# A nanobody against a cytochrome c domain protein, swap by swap

Let's begin with an arginine. It sits on a helix of our target, beside a second arginine, and offers a binder both a positive charge and a long flank to lean against. The target is a Planctomycete-type cytochrome c domain-containing protein from a Terriglobia bacterium, and the binder is a nanobody of 124 residues. Every structure and outcome here comes from a predictive model, and nothing has been measured.

Here is the target: MRLALFLFAAPLFAKVNFVRDVKPILETYCVRCHGDERAMKHFRVDRKEWAMRRITPGNPDDSTLYLSAKTGFMPPGPEKIPPERLETLRRWIAEGARWPKNLQLRPAPR

And here is the starting nanobody: DVQLVESGGGLVQPGGSLRLSCAYSGSGFRLLIVDWYRQAPGKERELVAGINVGRTNYADSTNYADSVKGRFTISRDSAKNTVYLQMNSLKPEDTAVYYCNAYVRRGTQLYEYWGQGTQVTVSS

In silico complex, binder last:
């Protein structure tokens, strides 16, 4: 008589890697206006301590960095963050928004 | 709609203390961020201190401009719907109009609000 074991295994997703996955997004869409040379709205995203002003780790829906990007409030103008990159940001925040110590971001080339 | 009302400004001598209050009111929103900004005559408005409101199981997080670290403390009393800025060891360069700023969420939408400001003057 075979005992049927009902295991509900959640799929195991690889964690979002900040350097590989998140840094390019922030450098492409955010840092030019929110970085060392320019800090629009008195907000910087080029360093961990500044970016954490707009991030609630574990809660993307309360993180104004993510919420403003998702709603299209930021970046201003017609170029918006693509949906797959928005999902990467959401997952990164949901996983705890890990950011390597002393890593400063720079604007991506246009 | 959301309203922010600042209070607690005034004239104080150098080395003195003041506590500013930002009372927020309204319904149907989730408070996300409250910031204190200041603007001195002829200068751009600058961030002084901010509080990111924690959700269940997360504490609020705070941040400060370098010029006020160790002298100013931001705090929140959710029962009174008020954010405070305790300002100690005041200096003449702290003279400015202080503004409360908030970000809130209603459903899926983000909104920004400003108070009308309160004057702080530090003069001997």
């Amino acid at each position: 008589m075979r005992l049927a074991l009902f295991l509900f295994a959640a799929p195991l997703f690889a964690k979002v890697n900040f350097v590989r996955d998140v840094k390019p997004i922030l450098e492409t869409y955010c840092v030019r206006c929110h970085g060392d040379e320019r800090a629009m709205k008195h907000f910087r995203v080029d360093r961990k301590e500044w970016a954490m002003r707009r991030i609630t780790p574990g809660n993307p829906d309360d993180s104004t960095l993510y919420l403003s990007a998702k709603t299209g409030f930021m970046p201003p103008g017609p170029e918006k963050i693509p949906p797959e990159r928005l999902e990467t940001l959401r997952r990164w925040i949901a996983e705890g928004a890990r950011w390597p110590k002393n890593l400063q971001l720079r604007p991506a080339p246009r | 709609d959301v309203q922010l009302v600042e209070s607690g400004g005034g004239l104080v001598q150098p080395g003195g203390s003041l506590r500013l209050s930002c009372a927020y009111s309204g319904s149907g929103f989730r408070l996300l961020i409250v910031d204190w900004y200041r603007q001195a005559p002829g200068k751009e408005r600058e961030l002084v201190a901010g509080i990111n409101v924690g959700r269940t199981n997360y504490a609020d997080s705070t941040n400060y401009a370098d010029s006020v670290k160790g002298r100013f403390t931001i705090s929140r009393d959710s029962a009174k719907n008020t954010v405070y800025l305790q300002m100690n060891s005041l200096k003449p360069e702290d003279t400015a109009v202080y503004y409360c700023n908030a970000y809130v969420r209603r459903g899926t939408q983000l909104y920004e609000y400003w108070g009308q400001g309160t004057q702080v003057t530090v003069s001997s």

Residues are numbered sequentially along each chain, with no antibody scheme. At each step, a script makes one swap in the best design so far, which we'll call the working design.

## CDR3 and CDR1 around the target's T64

We start in CDR3 with Y103R, which is predicted to weaken binding. The tyrosine only grazes the target's R54 and T64, yet with arginine there the nanobody cannot be placed reliably. Such faint contacts don't explain the loss. We keep the tyrosine.

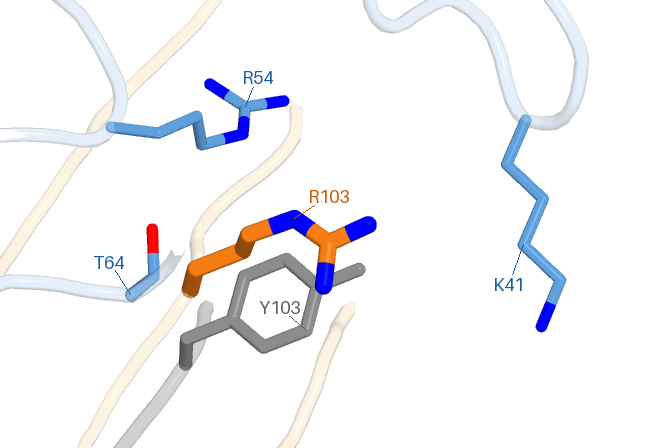
Y103R is shown with the old side chain in gray, the new one in orange, and the target's K41, R54 and T64 in blue. In every panel, a dashed line is a polar contact in that particular model; the text counts only contacts that most of the models share.

Now try Y103S, which is predicted to be neutral. The little serine brushes the target's R54 and T64 much as the ring does. In CDR2, N52 loses a hydrogen bond to the backbone of target I55, and R55 leaves target N59, at no evident cost. The working design stays as it is.

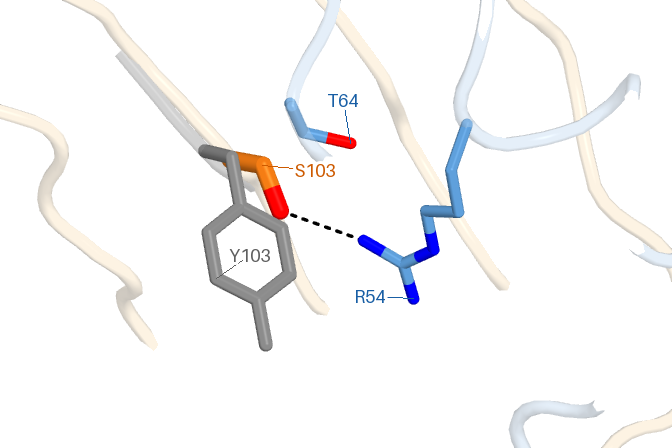
Y103S appears beside the target's R54 and T64.

Over in CDR1, L32P is expected to hurt. The leucine rests against the target's D62 and T64, and the proline variant has no dependable placement. Proline is shorter and restricts the backbone, so it may cost both packing and loop shape. Leucine stays.

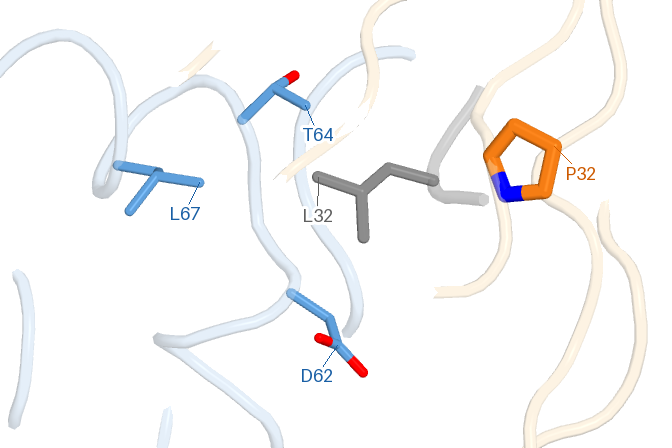
The L32P variant is laid onto the earlier design's pose, with the target's D62, T64 and L67.

Back in CDR3, the calculation disfavors L110E. This leucine also lies against target T64, and with glutamate the binding arrangement becomes uncertain. A plausible reading is that a charged group, which prefers water, is a poor substitute for a greasy contact. We leave this swap behind.

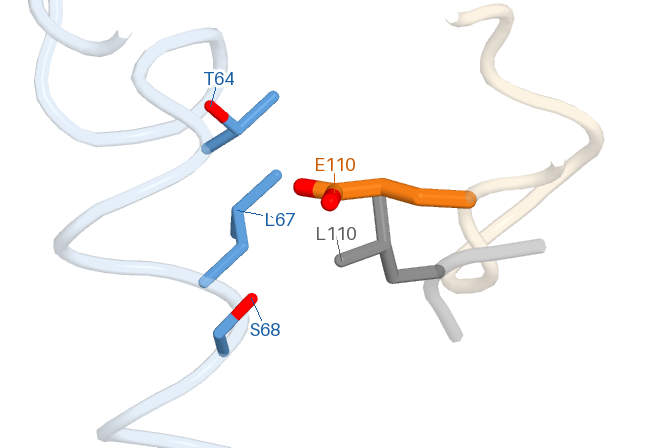
L110E is drawn with the target's T64, L67 and S68.

What about Y103H? It makes no appreciable difference to predicted binding. Histidine, like tyrosine, just skims the target's R54 and T64. The binder's L47 picks up target W50, and its R55 moves from target N59 to T56, but the sum is about even, so we don't adopt it.

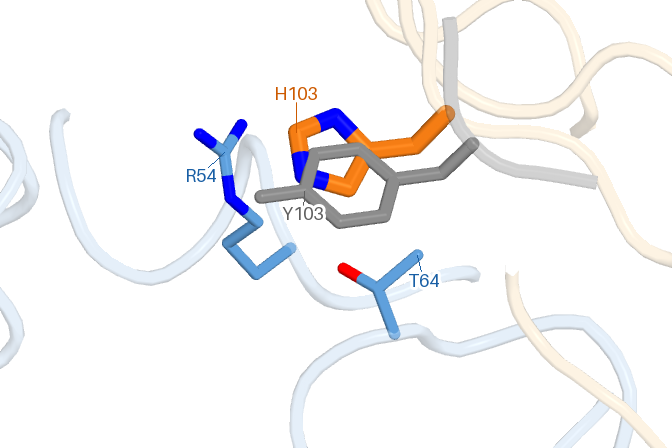
Y103H is shown near the target's R54 and T64.

The next step is I33N in CDR1, and it is predicted to strengthen binding. Isoleucine simply leans on the target's R54 and T64. Asparagine keeps the R54 contact and hydrogen-bonds to T64 and to the backbone of target R53. Nearby, the binder's N52 settles against that R53, while its R55 trades target N59 for T56.

The likely lesson is that this spot offers polar partners that a hydrocarbon cannot satisfy, while an amide of similar size can. I33N enters the working design.

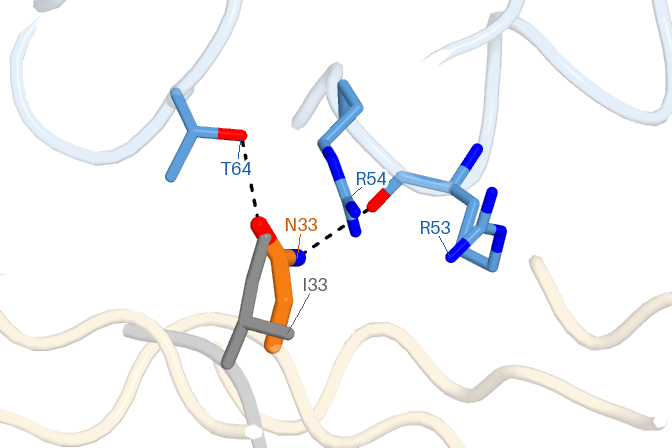
I33N sits among the target's R53, R54 and T64.

On that background we make Y103K, and the predicted effect is strongly negative. The tyrosine by now lies more firmly against the target's R54 and T64, and the lysine variant yields no trustworthy complex. Losing that packing or approaching a positive charge might matter in this setting, but without a reliable structure we can't assign a cause. Tyrosine remains.

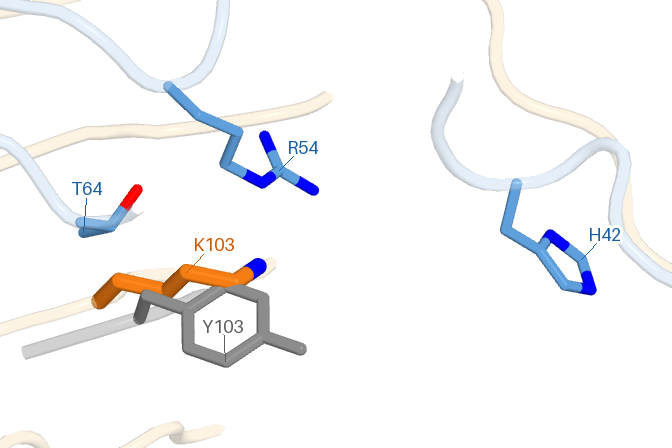
Y103K is drawn with the target's H42, R54 and T64.

## The target's acidic loop at D61 and D62

Further along CDR3, R105W is predicted to be deleterious. The arginine forms a salt bridge with target D62, hydrogen-bonds to the backbone of target D61 and lies along target L67. Tryptophan touches L67 and the neighboring T71 but makes neither polar interaction.

The whole nanobody also shifts. Its R30, L32 and R55 find new contacts, while its N33 loses the bond to the backbone of target R53, among other losses. Extra nonpolar surface apparently cannot replace a well-placed charge, so we keep arginine.

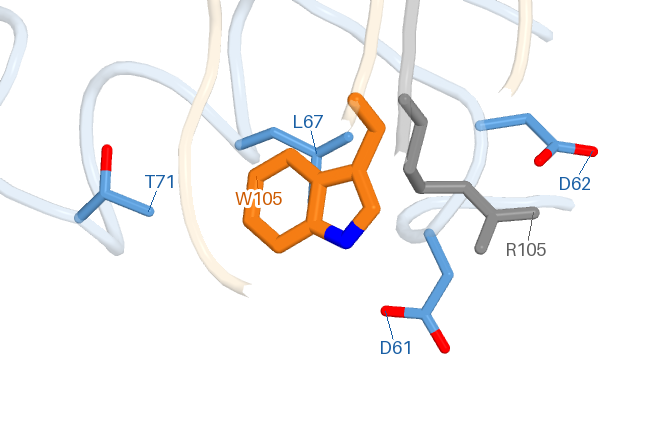
R105W is shown with the target's D61, D62, L67 and T71.

In CDR2, G54R is expected to help. Glycine, with no side chain, hardly reaches target T56, whereas arginine lies against both T56 and target D62. The binder's R55 gains a hydrogen bond to the backbone of target M52, and its R105 draws against target D61. Meanwhile its L47 and L110 lose contact with the target's R53 and T64, respectively.

A positive charge should suit this acidic loop, but the new arginine makes no modelled salt bridge, so the gain may come from filling empty space. We carry G54R forward. Notice that each chain now has its own R54.

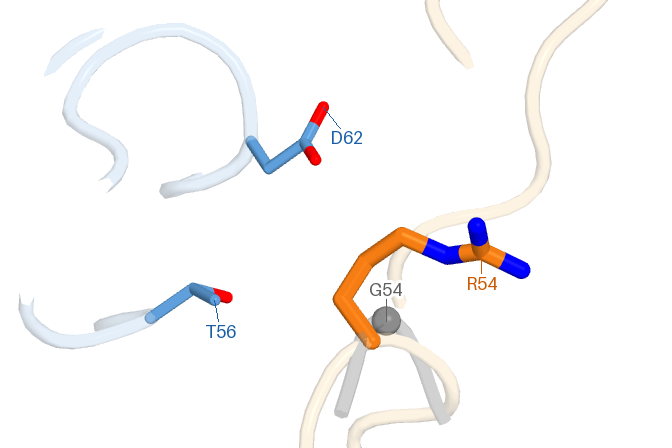
The binder's G54R appears beside the target's T56 and D62.

## The target's basic side chains: R53, R54 and K70

Next comes D35K in CDR1, which the calculation heavily disfavors. The aspartate forms salt bridges with the target's R53 and R54, and with lysine no convincing arrangement emerges. Reversing the charge probably turns attraction to those arginines into repulsion. Aspartate stays.

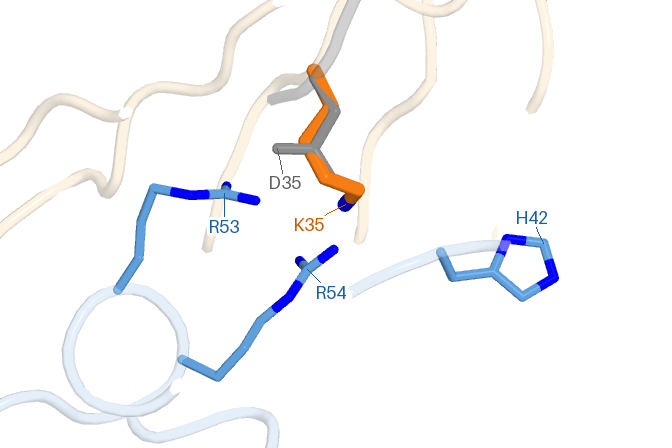
The D35K variant is laid onto the earlier design's pose, with the target's H42, R53 and R54.

Y103K comes around again, and this time it is predicted to be neutral. Lysine keeps the tyrosine's contact with target T64, while packing against target R54 gives way to a close approach of like charges. The same swap was very costly before G54R, so its effect seems to depend on the rest of the interface. Perhaps a better-seated CDR2 makes it tolerable. With nothing gained, we keep tyrosine.

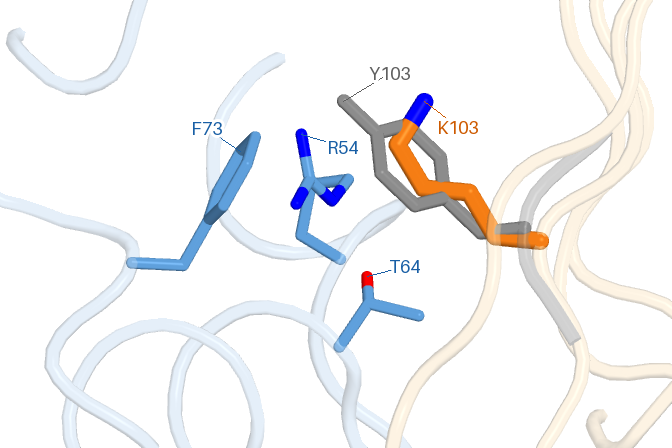
Y103K is shown with the target's R54, T64 and F73.

Also in CDR3, T108E is expected neither to help nor to hurt. Threonine sits at the fringe of the target's L67, K70 and T71, and glutamate forms a salt bridge with K70. Why no reward? At the edge of an interface, water may serve both charges about as well as they serve each other. Threonine remains.

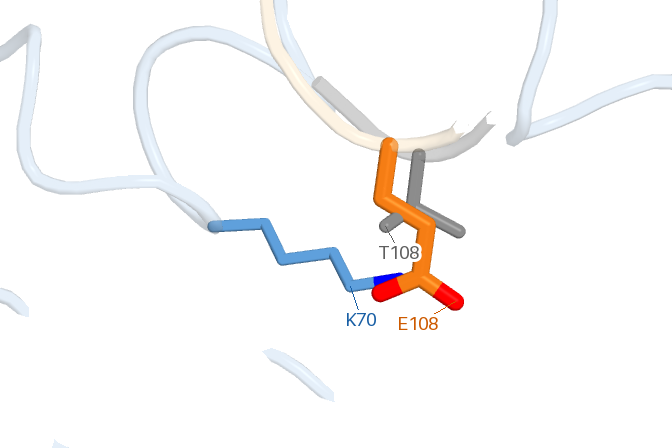
T108E is drawn beside the target's K70.

We return to CDR1 for N33E, which leaves predicted binding about level. Glutamate keeps the hydrogen bond to target T64, gives up the one to the backbone of target R53, and forms salt bridges with the target's R53 and R54. It also presses against that R54 and T64, while the binder's Y103 loses touch with the same arginine. This looks like an even exchange of polar interactions, and we stay with asparagine.

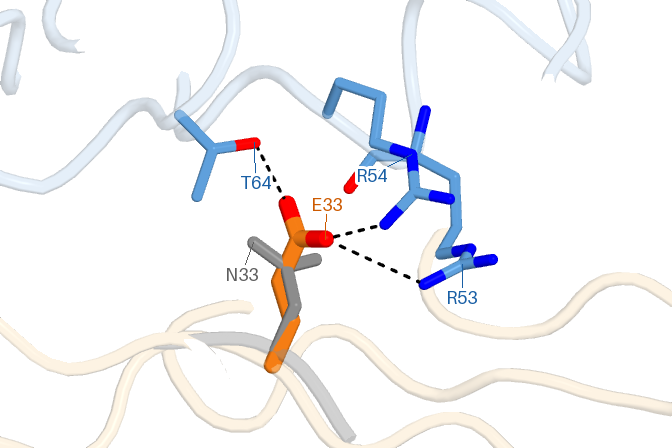
N33E sits among the target's R53, R54 and T64.

## The target's two helices, at W50 and T64

At the base of CDR2, the calculation is indifferent to G50N. Glycine scarcely meets target R53, and asparagine rests against it. The binder's N63 also reaches target W50, while its Y103 slips off target R54. Adding contact with R53 is apparently not enough, and the working design is unchanged.

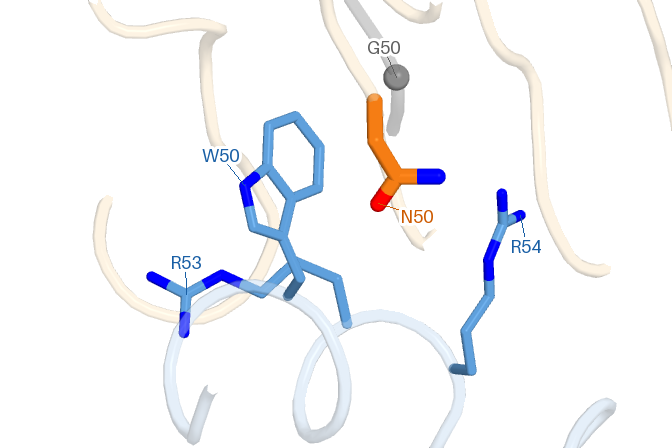
The binder's G50N is shown with the target's W50, R53 and R54.

For N33Y, the predicted effect is negative. Tyrosine lies against target R54 but makes neither of asparagine's hydrogen bonds, to the backbone of target R53 or to target T64. Think back over this position: asparagine and glutamate both bond to T64, while isoleucine and tyrosine don't, and they fare worse. That suggests this bond matters more than bulk. We keep N33.

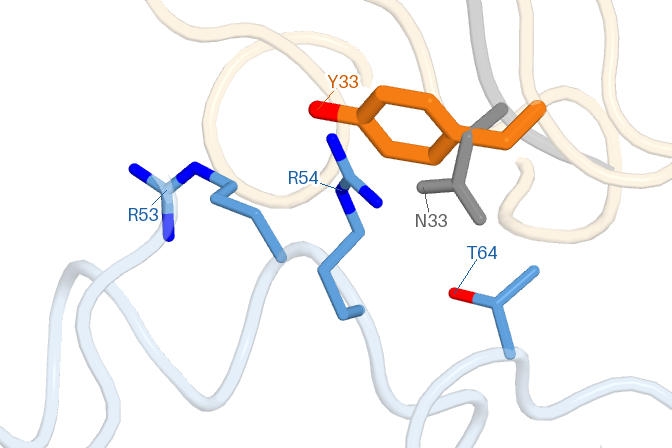
N33Y appears beside the target's R53, R54 and T64.

In CDR3, Y103N is predicted to be neutral. Asparagine holds on to target T64 and gives up the ring's contact with target R54. As the serine and histidine swaps suggested, the tyrosine ring seems dispensable, but replacing it brings no benefit, so it stays.

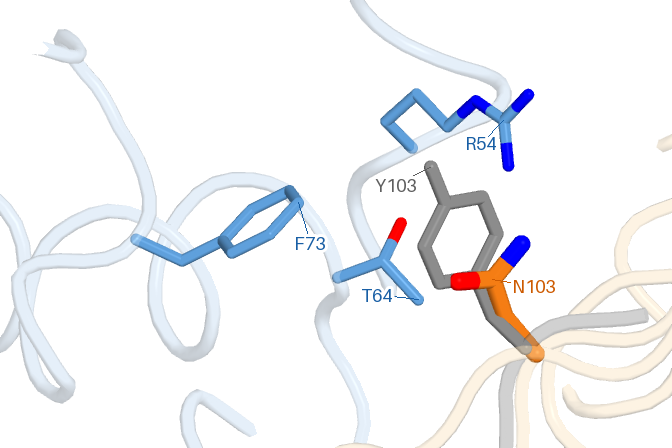
Y103N is drawn with the target's R54, T64 and F73.

Now take G50V in CDR2, which is favored by the calculation. Where glycine only grazes target R53, valine nestles against both that arginine and target W50. The binder's framework residue N63 gains contact with the target's E49 and W50, and its Y103 leaves target R54.

Compare the neutral G50N, which also touched R53 and brought N63 to W50. What sets valine apart is its own nonpolar contact with the tryptophan, along with N63 reaching E49, so these are the likeliest sources of the gain. G50V joins the working design.

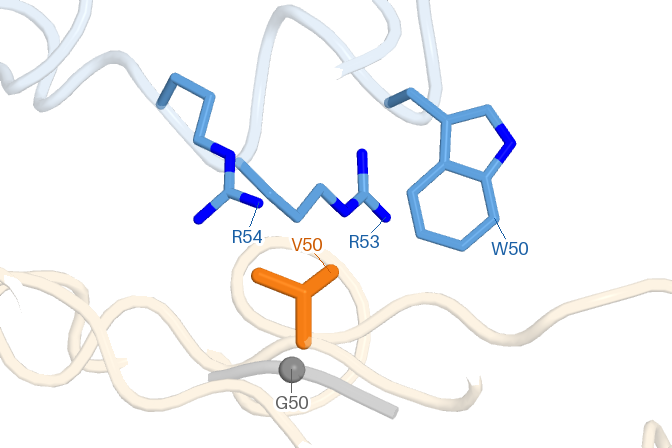
The binder's G50V is shown with the target's W50, R53 and R54.

With T108A in CDR3, predicted binding hardly moves. Alanine, like threonine, makes only glancing contact with the target's L67, K70 and T71, so this side chain probably contributes little. We keep threonine.

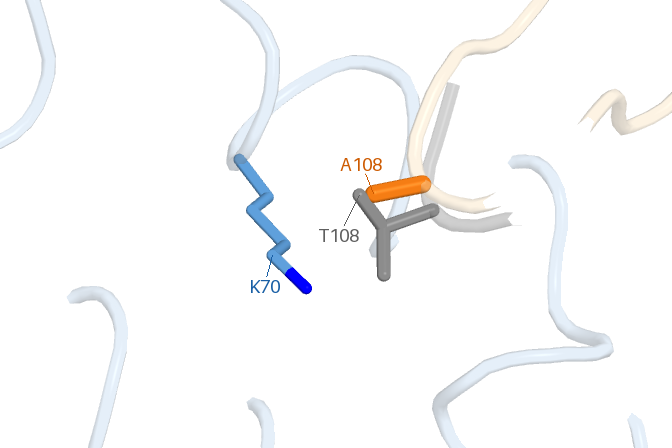
T108A is drawn beside the target's K70.

## The whole interface

The best design overall carries I33N, G50V and G54R. It is predicted to bind far better than the starting nanobody, and its interface is modelled with confidence.

Here is its sequence: DVQLVESGGGLVQPGGSLRLSCAYSGSGFRLLNVDWYRQAPGKERELVAVINVRRTNYADSTNYADSVKGRFTISRDSAKNTVYLQMNSLKPEDTAVYYCNAYVRRGTQLYEYWGQGTQVTVSS

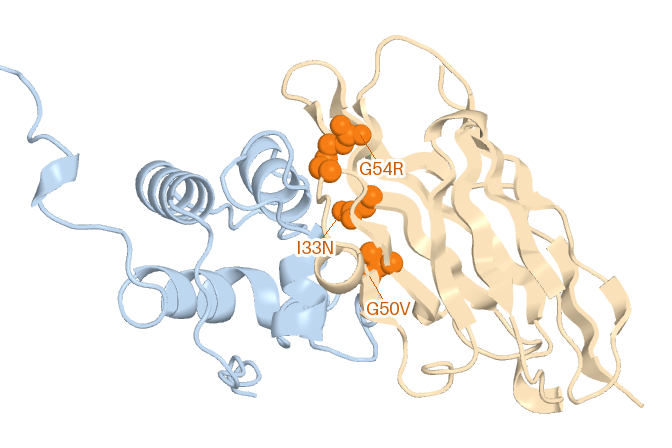
The whole final complex shows the target in pale blue and the binder in pale orange, with side chains that differ from the start as orange spheres.

So what does this target want? Facing its R53 and R54, the predictions favor an acid at binder position 35, and at 33 a polar side chain that can hydrogen-bond to target T64. Against target W50, they favor a compact nonpolar residue, valine, at 50. Around the target's D61 and D62, they favor arginines at binder positions 54 and 105, with leucines at 32 and 110 packing nearby. The binder's R30, N52, R55 and N63, and its backbone at 59, 60 and 62, also carry the modelled interface, though no swap tests them.

The predictions argue against lysine at binder position 35, proline at 32, glutamate at 110, and the bulky rings tried at 33 and 105. Position 108 looks forgiving. So does 103 for uncharged polar residues, although a positive charge there is a risk that depends on the surrounding design. Extra salt bridges alone bring no predicted gain in these steps. The favored swaps supply missing hydrogen bonds or put a well-matched side chain where a glycine leaves room.